Client: A histidine with methionines for neighbours stands out at this site on a copper(I)-binding protein from Gammaproteobacteria, and I have a nanobody to set against it.

The target sequence is: MKRELNPATAGRESAPGKWMLSVCLALWAVMASAADSLEIDHAWIREAPPGAPMMAGYLCLENNADAPVTLVGVESPQFEFIMMHRTETVKGMARMLHQDKVVIAAGKRVCFEPGGLHLMMPAPEPRLVAGDRVELDLLFEDESRRRITVPVKAP

The starting nanobody is: QVQLVESGGGLVQAGDSLRVSCAGSGFRFFIYLMGWFRQAPGKEREFVASIDFAGSTDYADSVRGRFTISRDNAESMMYLQMNSLKPEDTAVYYCAAQKQGYRFKLYESDVDYWGQGTQVTVSS

Here is the predicted structure of the unmutated complex.
Amino acid sequence: MKRELNPATAGRESAPGKWMLSVCLALWAVMASAADSLEIDHAWIREAPPGAPMMAGYLCLENNADAPVTLVGVESPQFEFIMMHRTETVKGMARMLHQDKVVIAAGKRVCFEPGGLHLMMPAPEPRLVAGDRVELDLLFEDESRRRITVPVKAP
Amino acid sequence: QVQLVESGGGLVQAGDSLRVSCAGSGFRFFIYLMGWFRQAPGKEREFVASIDFAGSTDYADSVRGRFTISRDNAESMMYLQMNSLKPEDTAVYYCAAQKQGYRFKLYESDVDYWGQGTQVTVSS
């Protein structure tokens, strides 16, 4: 005469619950994006002179992660589009070069600044003036996004 | 009505230079990624050069260093200066316009407006 197996062992309920919570915390940590590891500062858009067809924008990106972070684009509700360019001197002549990506190495800082990297965009209608605020969406190679609010400043 | 009108094609000798032009009308020329494609007899149309709204350029490897693309946004004109022409440059040259996005590549499938083409023939 076989009796039923002991279906209610005291250890089963406690152990599964504790392990499931640990797994959930680990999965959350793995989902953190590279975009969350950047510090962004000195962000601004230069007010364009009246009638000027395009505007420029600037910011600094500091990568506090232990792996590179790659910026692949910038978007904004206030602009039809935004391009990344670099001004470089080649054989004594300045050139505007398109940048399809900007790599920020682990622990490094990259700045968009006059004479170097630029955000370039068509001036919108109605035109933006000093004191206005715009939103920029930074787009990263891992498909993460970071939204920032940026002032328009007088040149 | 949107129009792209090429001009300046013709017959030249190998080693010569030629300049082709594209006049745009009926759209906001300034905000377009502009470029040139070409199609040789019996071949698929291929990318030649592009220039974005701010003046940044890209070239096919076969023409880099010989061809120069430029634009005049005030006149809604785009140009291709072709130097050191070779018989292999013989093709119909097409002006192309694509609404600018944050990507700089001019892909044939993304072109919004095409010109009718201008014939360039380079004899040996």

Consultant: That is the target's His85, hydrogen-bonded to the binder's Asp52, with numbering running sequentially along each chain rather than by an antibody scheme. Nearby, the binder's Phe53 rests against the target's Phe81, Met83, Met120, Met121 and Pro122. All structures here are computed, and the verdicts on binding come from them, not from measurements. Each trial mutates the template, meaning the best nanobody so far.

Client: Would you expect R103Y with F104V, both in CDR3, to loosen this binder's hold on the target?

Consultant: Yes, the predicted hold loosens. Arg103 only grazes the target's Met83, and tyrosine finds no steady partner. Phe104 lies against the target's His98 and Asp100, while valine touches Met83 and His98. The mutations come together, so neither can be blamed alone, and both are dropped.

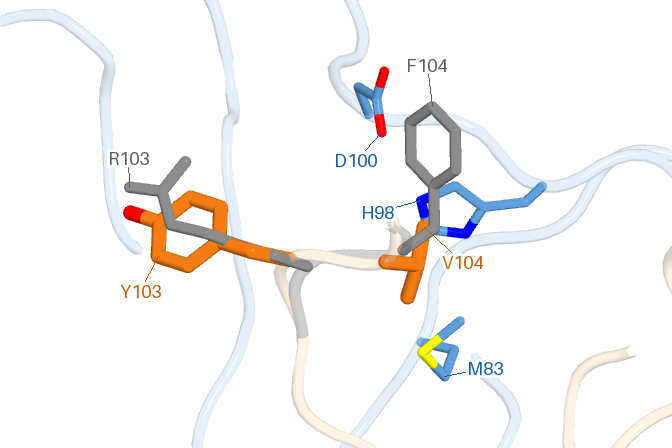
R103Y and F104V near the target's Met83, His98 and Asp100, with old side chains in gray, new ones in orange and target residues in blue. Dashes in these pictures mark polar contacts in a single prediction; some don't hold up in repeat predictions, and the text doesn't count them.

Client: Gain, loss or no change from F104M alone?

Consultant: A predicted gain. Methionine keeps the contact with the target's His98 and trades Asp100 for Met83, while the binder's Ser56 picks up a contact with the target's His85. A long, flexible, nonpolar side chain may settle here more easily than a rigid ring. Met104 joins the template.

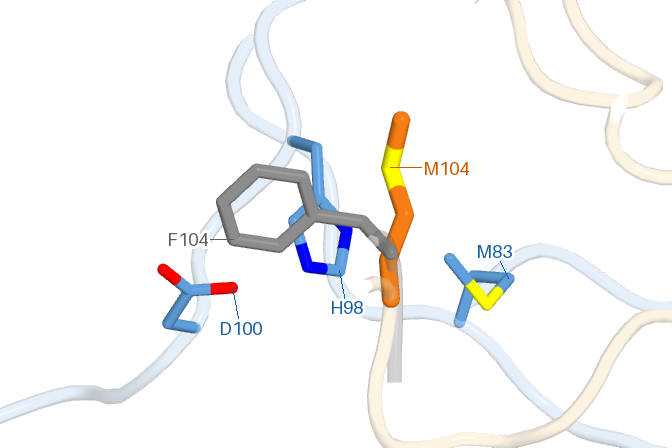
F104M with the target's Met83, His98 and Asp100.

Client: Does Q100M, also in CDR3, do anything to binding at all?

Consultant: Not really, it is predicted to be neutral. Glutamine and methionine both lie against the target's Phe81 and Met83. Elsewhere, the binder's Ala54 loses touch with the target's Met54, and Ser56 with His85, which might offset any benefit from a greasier side chain. Gln100 stays.

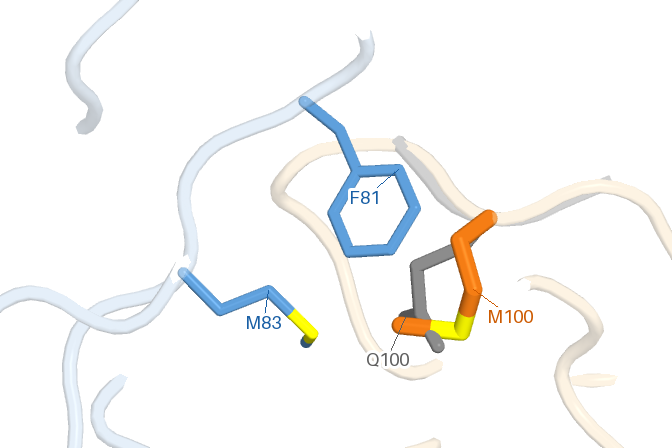
Q100M with the target's Phe81 and Met83.

Client: Would you expect Y102S to loosen the hold?

Consultant: No, the modelled hold is about the same. The CDR3 tyrosine covers the target's Val72, Gly73, Glu75 and Leu139, whereas serine merely brushes Ile82, Met83 and His98. The ring apparently contributes less than its footprint suggests. With nothing gained, the template keeps Tyr102.

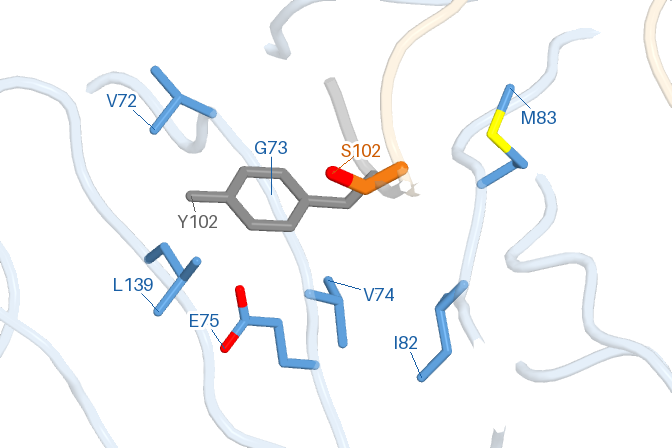
Y102S with the target's Val72, Gly73, Glu75, Ile82, Met83 and Leu139.

Client: Gain, loss or no change from T57Q with Y107L?

Consultant: A gain, as computed. In CDR2, Thr57 hardly reaches the target's Met96, while the longer glutamine hydrogen-bonds to the target's Arg95. Position 107, in CDR3, has no lasting target contact as tyrosine or leucine. The new bond is a tempting explanation, but neither mutation is tested alone. Both enter the template.

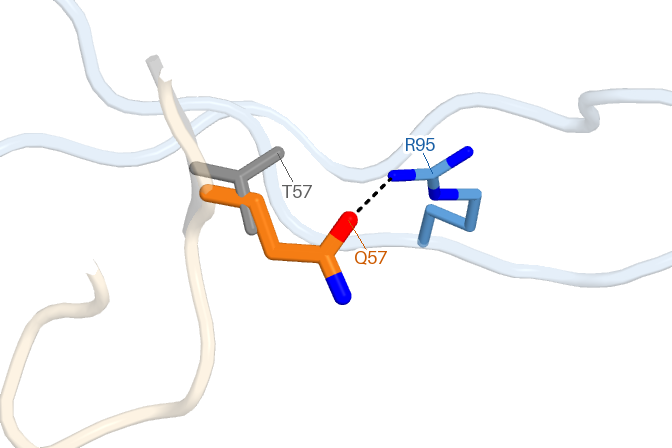
T57Q with the target's Arg95.

Client: Does Y102R do anything to binding?

Consultant: Yes, it is predicted to strengthen it. Arginine gives up the tyrosine's spread over the target's Val72, Gly73, Glu75 and Leu139 for a salt bridge with Glu75. Since serine does about as well as tyrosine, I infer that pairing with this acid matters more than covering the surface. Arg102 is carried forward.

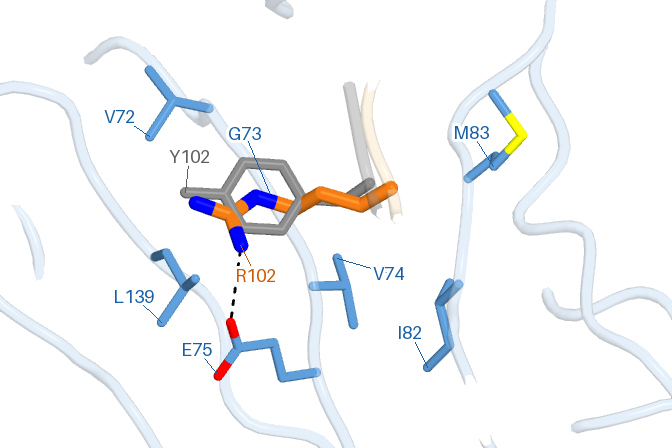
Y102R with the target's Val72, Gly73, Glu75 and Leu139.

Client: Would you expect G101W, next door, to loosen the hold?

Consultant: Yes, the predicted hold is far weaker. Gly101 sits just within reach of the target's Phe81 and Met83, and with tryptophan the nanobody has no reliable placement. There may be no room for so large a ring, or CDR3 may need glycine's backbone freedom. Gly101 stays.

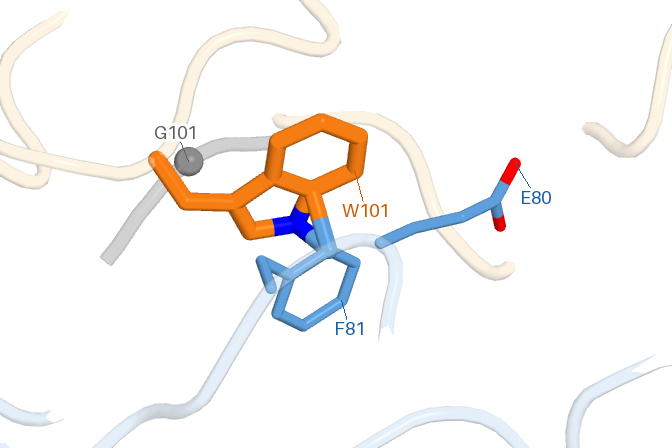
G101W with the target's Glu80 and Phe81.

Client: Gain, loss or no change from Q57D?

Consultant: No appreciable change is predicted. In the current template Gln57 only skims the target's Arg95, so its earlier hydrogen bond looks fragile. Aspartate forms a salt bridge with that arginine, but the pairing may only repay the cost of taking both charges partly out of water. The template keeps Gln57.

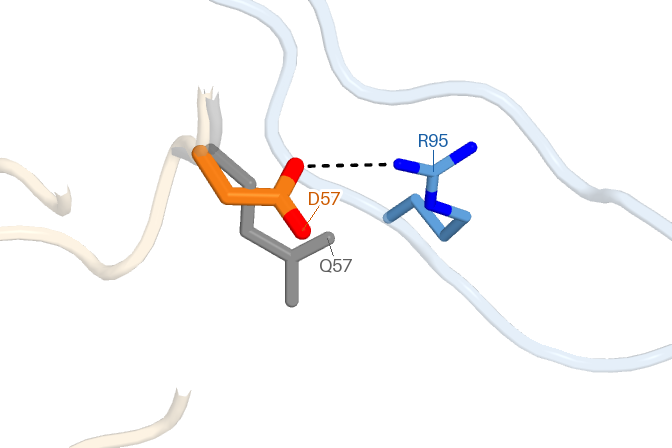
Q57D with the target's Arg95.

Client: Does R102F do anything to binding?

Consultant: Yes, it weakens it in the prediction. Phenylalanine lies on the target's Gly73, Glu75 and Leu139, much as tyrosine does, but the salt bridge to Glu75 is gone. That fits the idea that charge is what pays at this position. Arg102 remains.

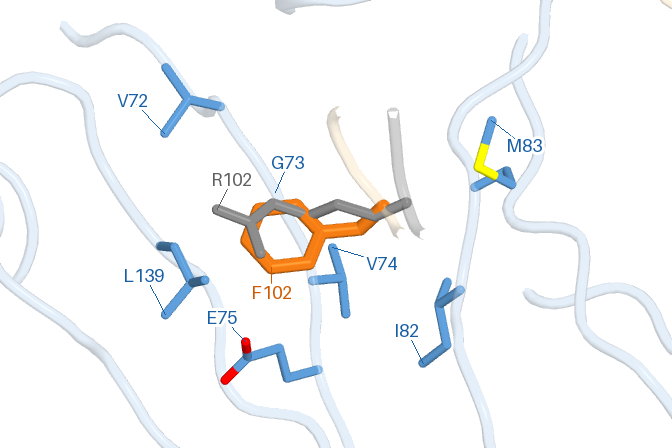
R102F with the target's Gly73, Glu75 and Leu139.

Client: Would you expect D52L, in CDR2, to loosen the hold?

Consultant: Yes, the computed hold loosens sharply. Asp52 rests on the target's Met83 and hydrogen-bonds to His85, and the leucine variant yields no trustworthy binding arrangement. Leucine has a similar shape but cannot make that bond, which suggests the polar link helps seat the loop. Asp52 is kept.

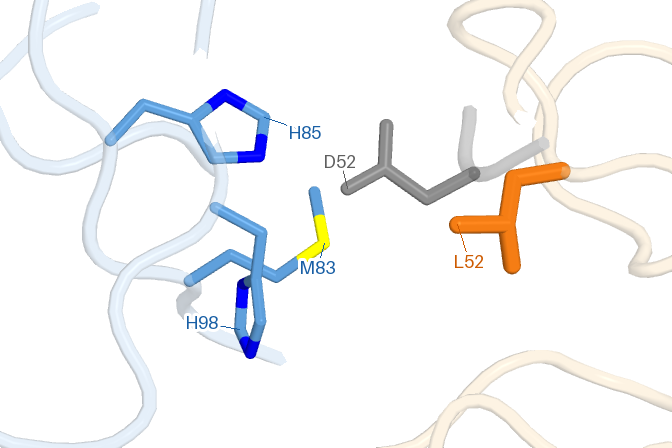
D52L with the target's Met83, His85 and His98.

Client: Gain, loss or no change from R103K?

Consultant: Essentially no change is expected. Arginine and lysine both make only glancing contact with the target's Met83 and His98. The swap preserves a positive charge at a position on the fringe of the interface, so there is probably little to disturb. Arg103 stays.

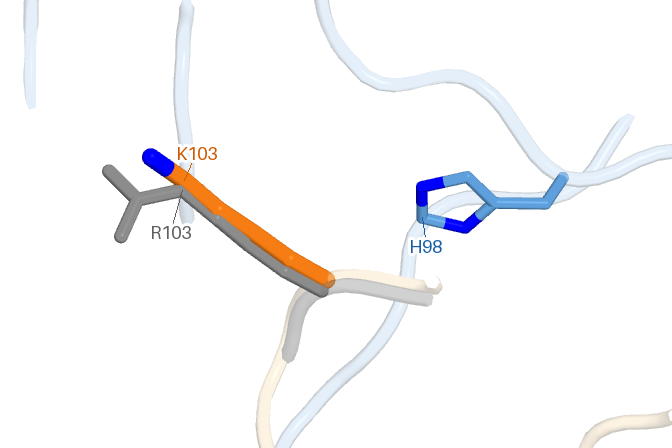
R103K with the target's His98.

Client: Does F53Y, in CDR2, do anything to binding?

Consultant: Yes, it is predicted to weaken it greatly. Phe53 nestles among the target's Met54, Phe81, Met83, Met120, Met121 and Pro122. Tyrosine gains a hydrogen bond to the backbone of Met120 but loses Met121 and Pro122. The hydroxyl probably shifts the ring in a snug, nonpolar pocket, at a cost the bond cannot cover. Phe53 stays.

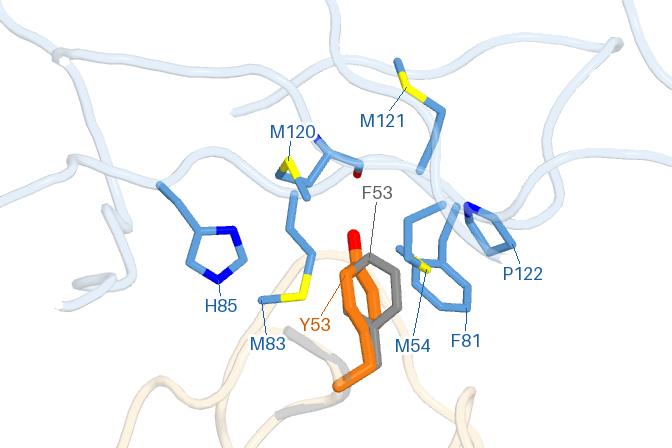
F53Y with the target's Met54, Phe81, Met83, Met120, Met121 and Pro122.

Client: Would you expect M104R to loosen the hold?

Consultant: Yes, it loosens in the model. Met104 leans on the target's His98, while arginine makes no stable contact. The binder's Ala54 now touches the target's His85, and the binder's Arg102 gains a backbone hydrogen bond with His98, but these evidently do not compensate. A charged tip may prefer water to this surface. Met104 is retained.

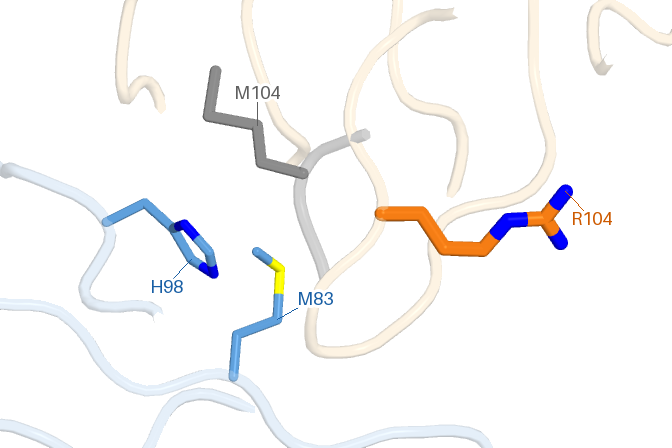
M104R with the target's Met83 and His98.

Client: Gain, loss or no change from D52V?

Consultant: A large predicted loss. Aspartate touches the target's Met83 and bonds to His85, but with valine no dependable pose emerges. Valine is smaller than leucine and fares badly too, so the missing polar group is a likelier cause than bulk. Asp52 stays.

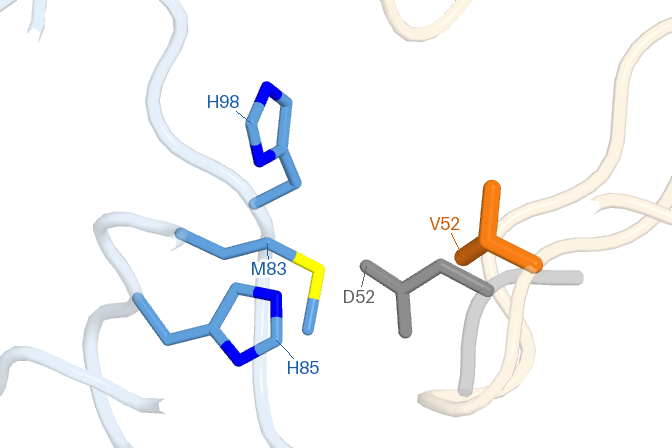
D52V with the target's Met83, His85 and His98.

Client: Does S56M, also in CDR2, do anything to binding?

Consultant: Yes, predicted binding is much weaker. Ser56 tucks against the target's Leu97 and His98 and hydrogen-bonds to the backbone of Met96 and His98. With methionine, the nanobody cannot be placed with confidence. The longer side chain lacks a hydroxyl and probably crowds this close approach to the target's strand. Ser56 is kept.

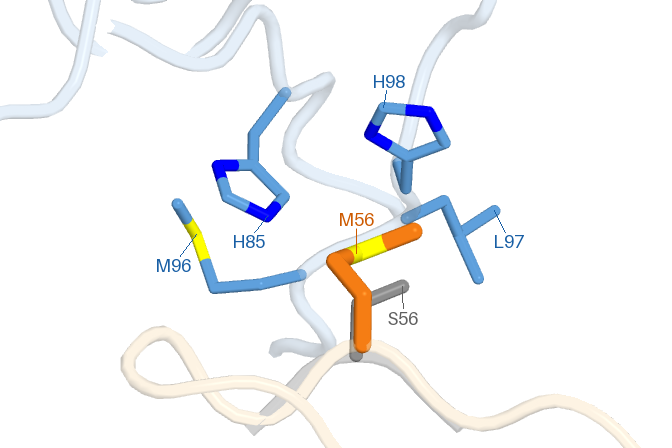
S56M laid onto the earlier design's pose, with the target's His85, Met96, Leu97 and His98.

Client: Which design comes out best overall?

Consultant: The template carrying T57Q, Y102R, F104M and Y107L. It is predicted to bind far better than the starting nanobody, with a confidently modelled interface.

Its sequence is: QVQLVESGGGLVQAGDSLRVSCAGSGFRFFIYLMGWFRQAPGKEREFVASIDFAGSQDYADSVRGRFTISRDNAESMMYLQMNSLKPEDTAVYYCAAQKQGRRMKLLESDVDYWGQGTQVTVSS

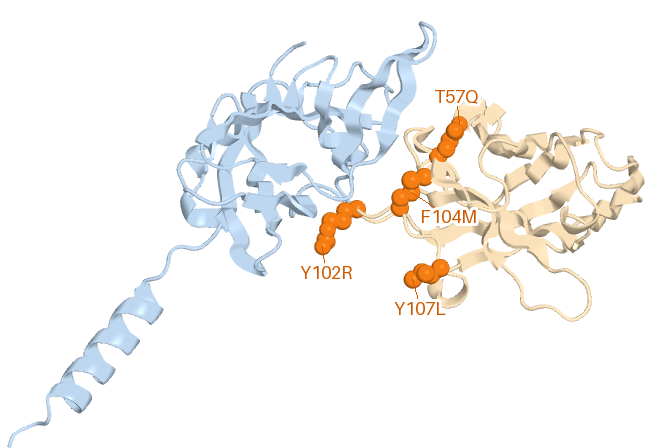
The whole final complex, with the target in pale blue, the binder in pale orange and the side chains that differ from the start as orange spheres.

Client: So what does this target want from a binder?

Consultant: The predictions favor a closely fitted CDR2: phenylalanine at 53 in the target's methionine-rich pocket, aspartate at 52 bonding to His85, and a small serine at 56 against the backbone of Met96 and His98. In CDR3 they favor keeping glycine at 101, with arginine at 102 paired to the target's Glu75 and a flexible, nonpolar methionine at 104 on His98.

CDR1 also makes contact, though no trial probes it: Arg28 pairs with the target's Glu80, Phe30 rests on Pro53 and Met54, and Ile31 on Phe81. There is some latitude in the binder, with glutamine or aspartate at 57, glutamine or methionine at 100, and arginine or lysine at 103.

The predictions argue against nonpolar replacements at 52, a hydroxyl on the ring at 53, bulk at 56 or 101, an aromatic ring in place of Arg102, and arginine at 104. They also show that an extra hydrogen bond or salt bridge is no guarantee of a gain, especially when it comes at the expense of nonpolar packing in the pocket.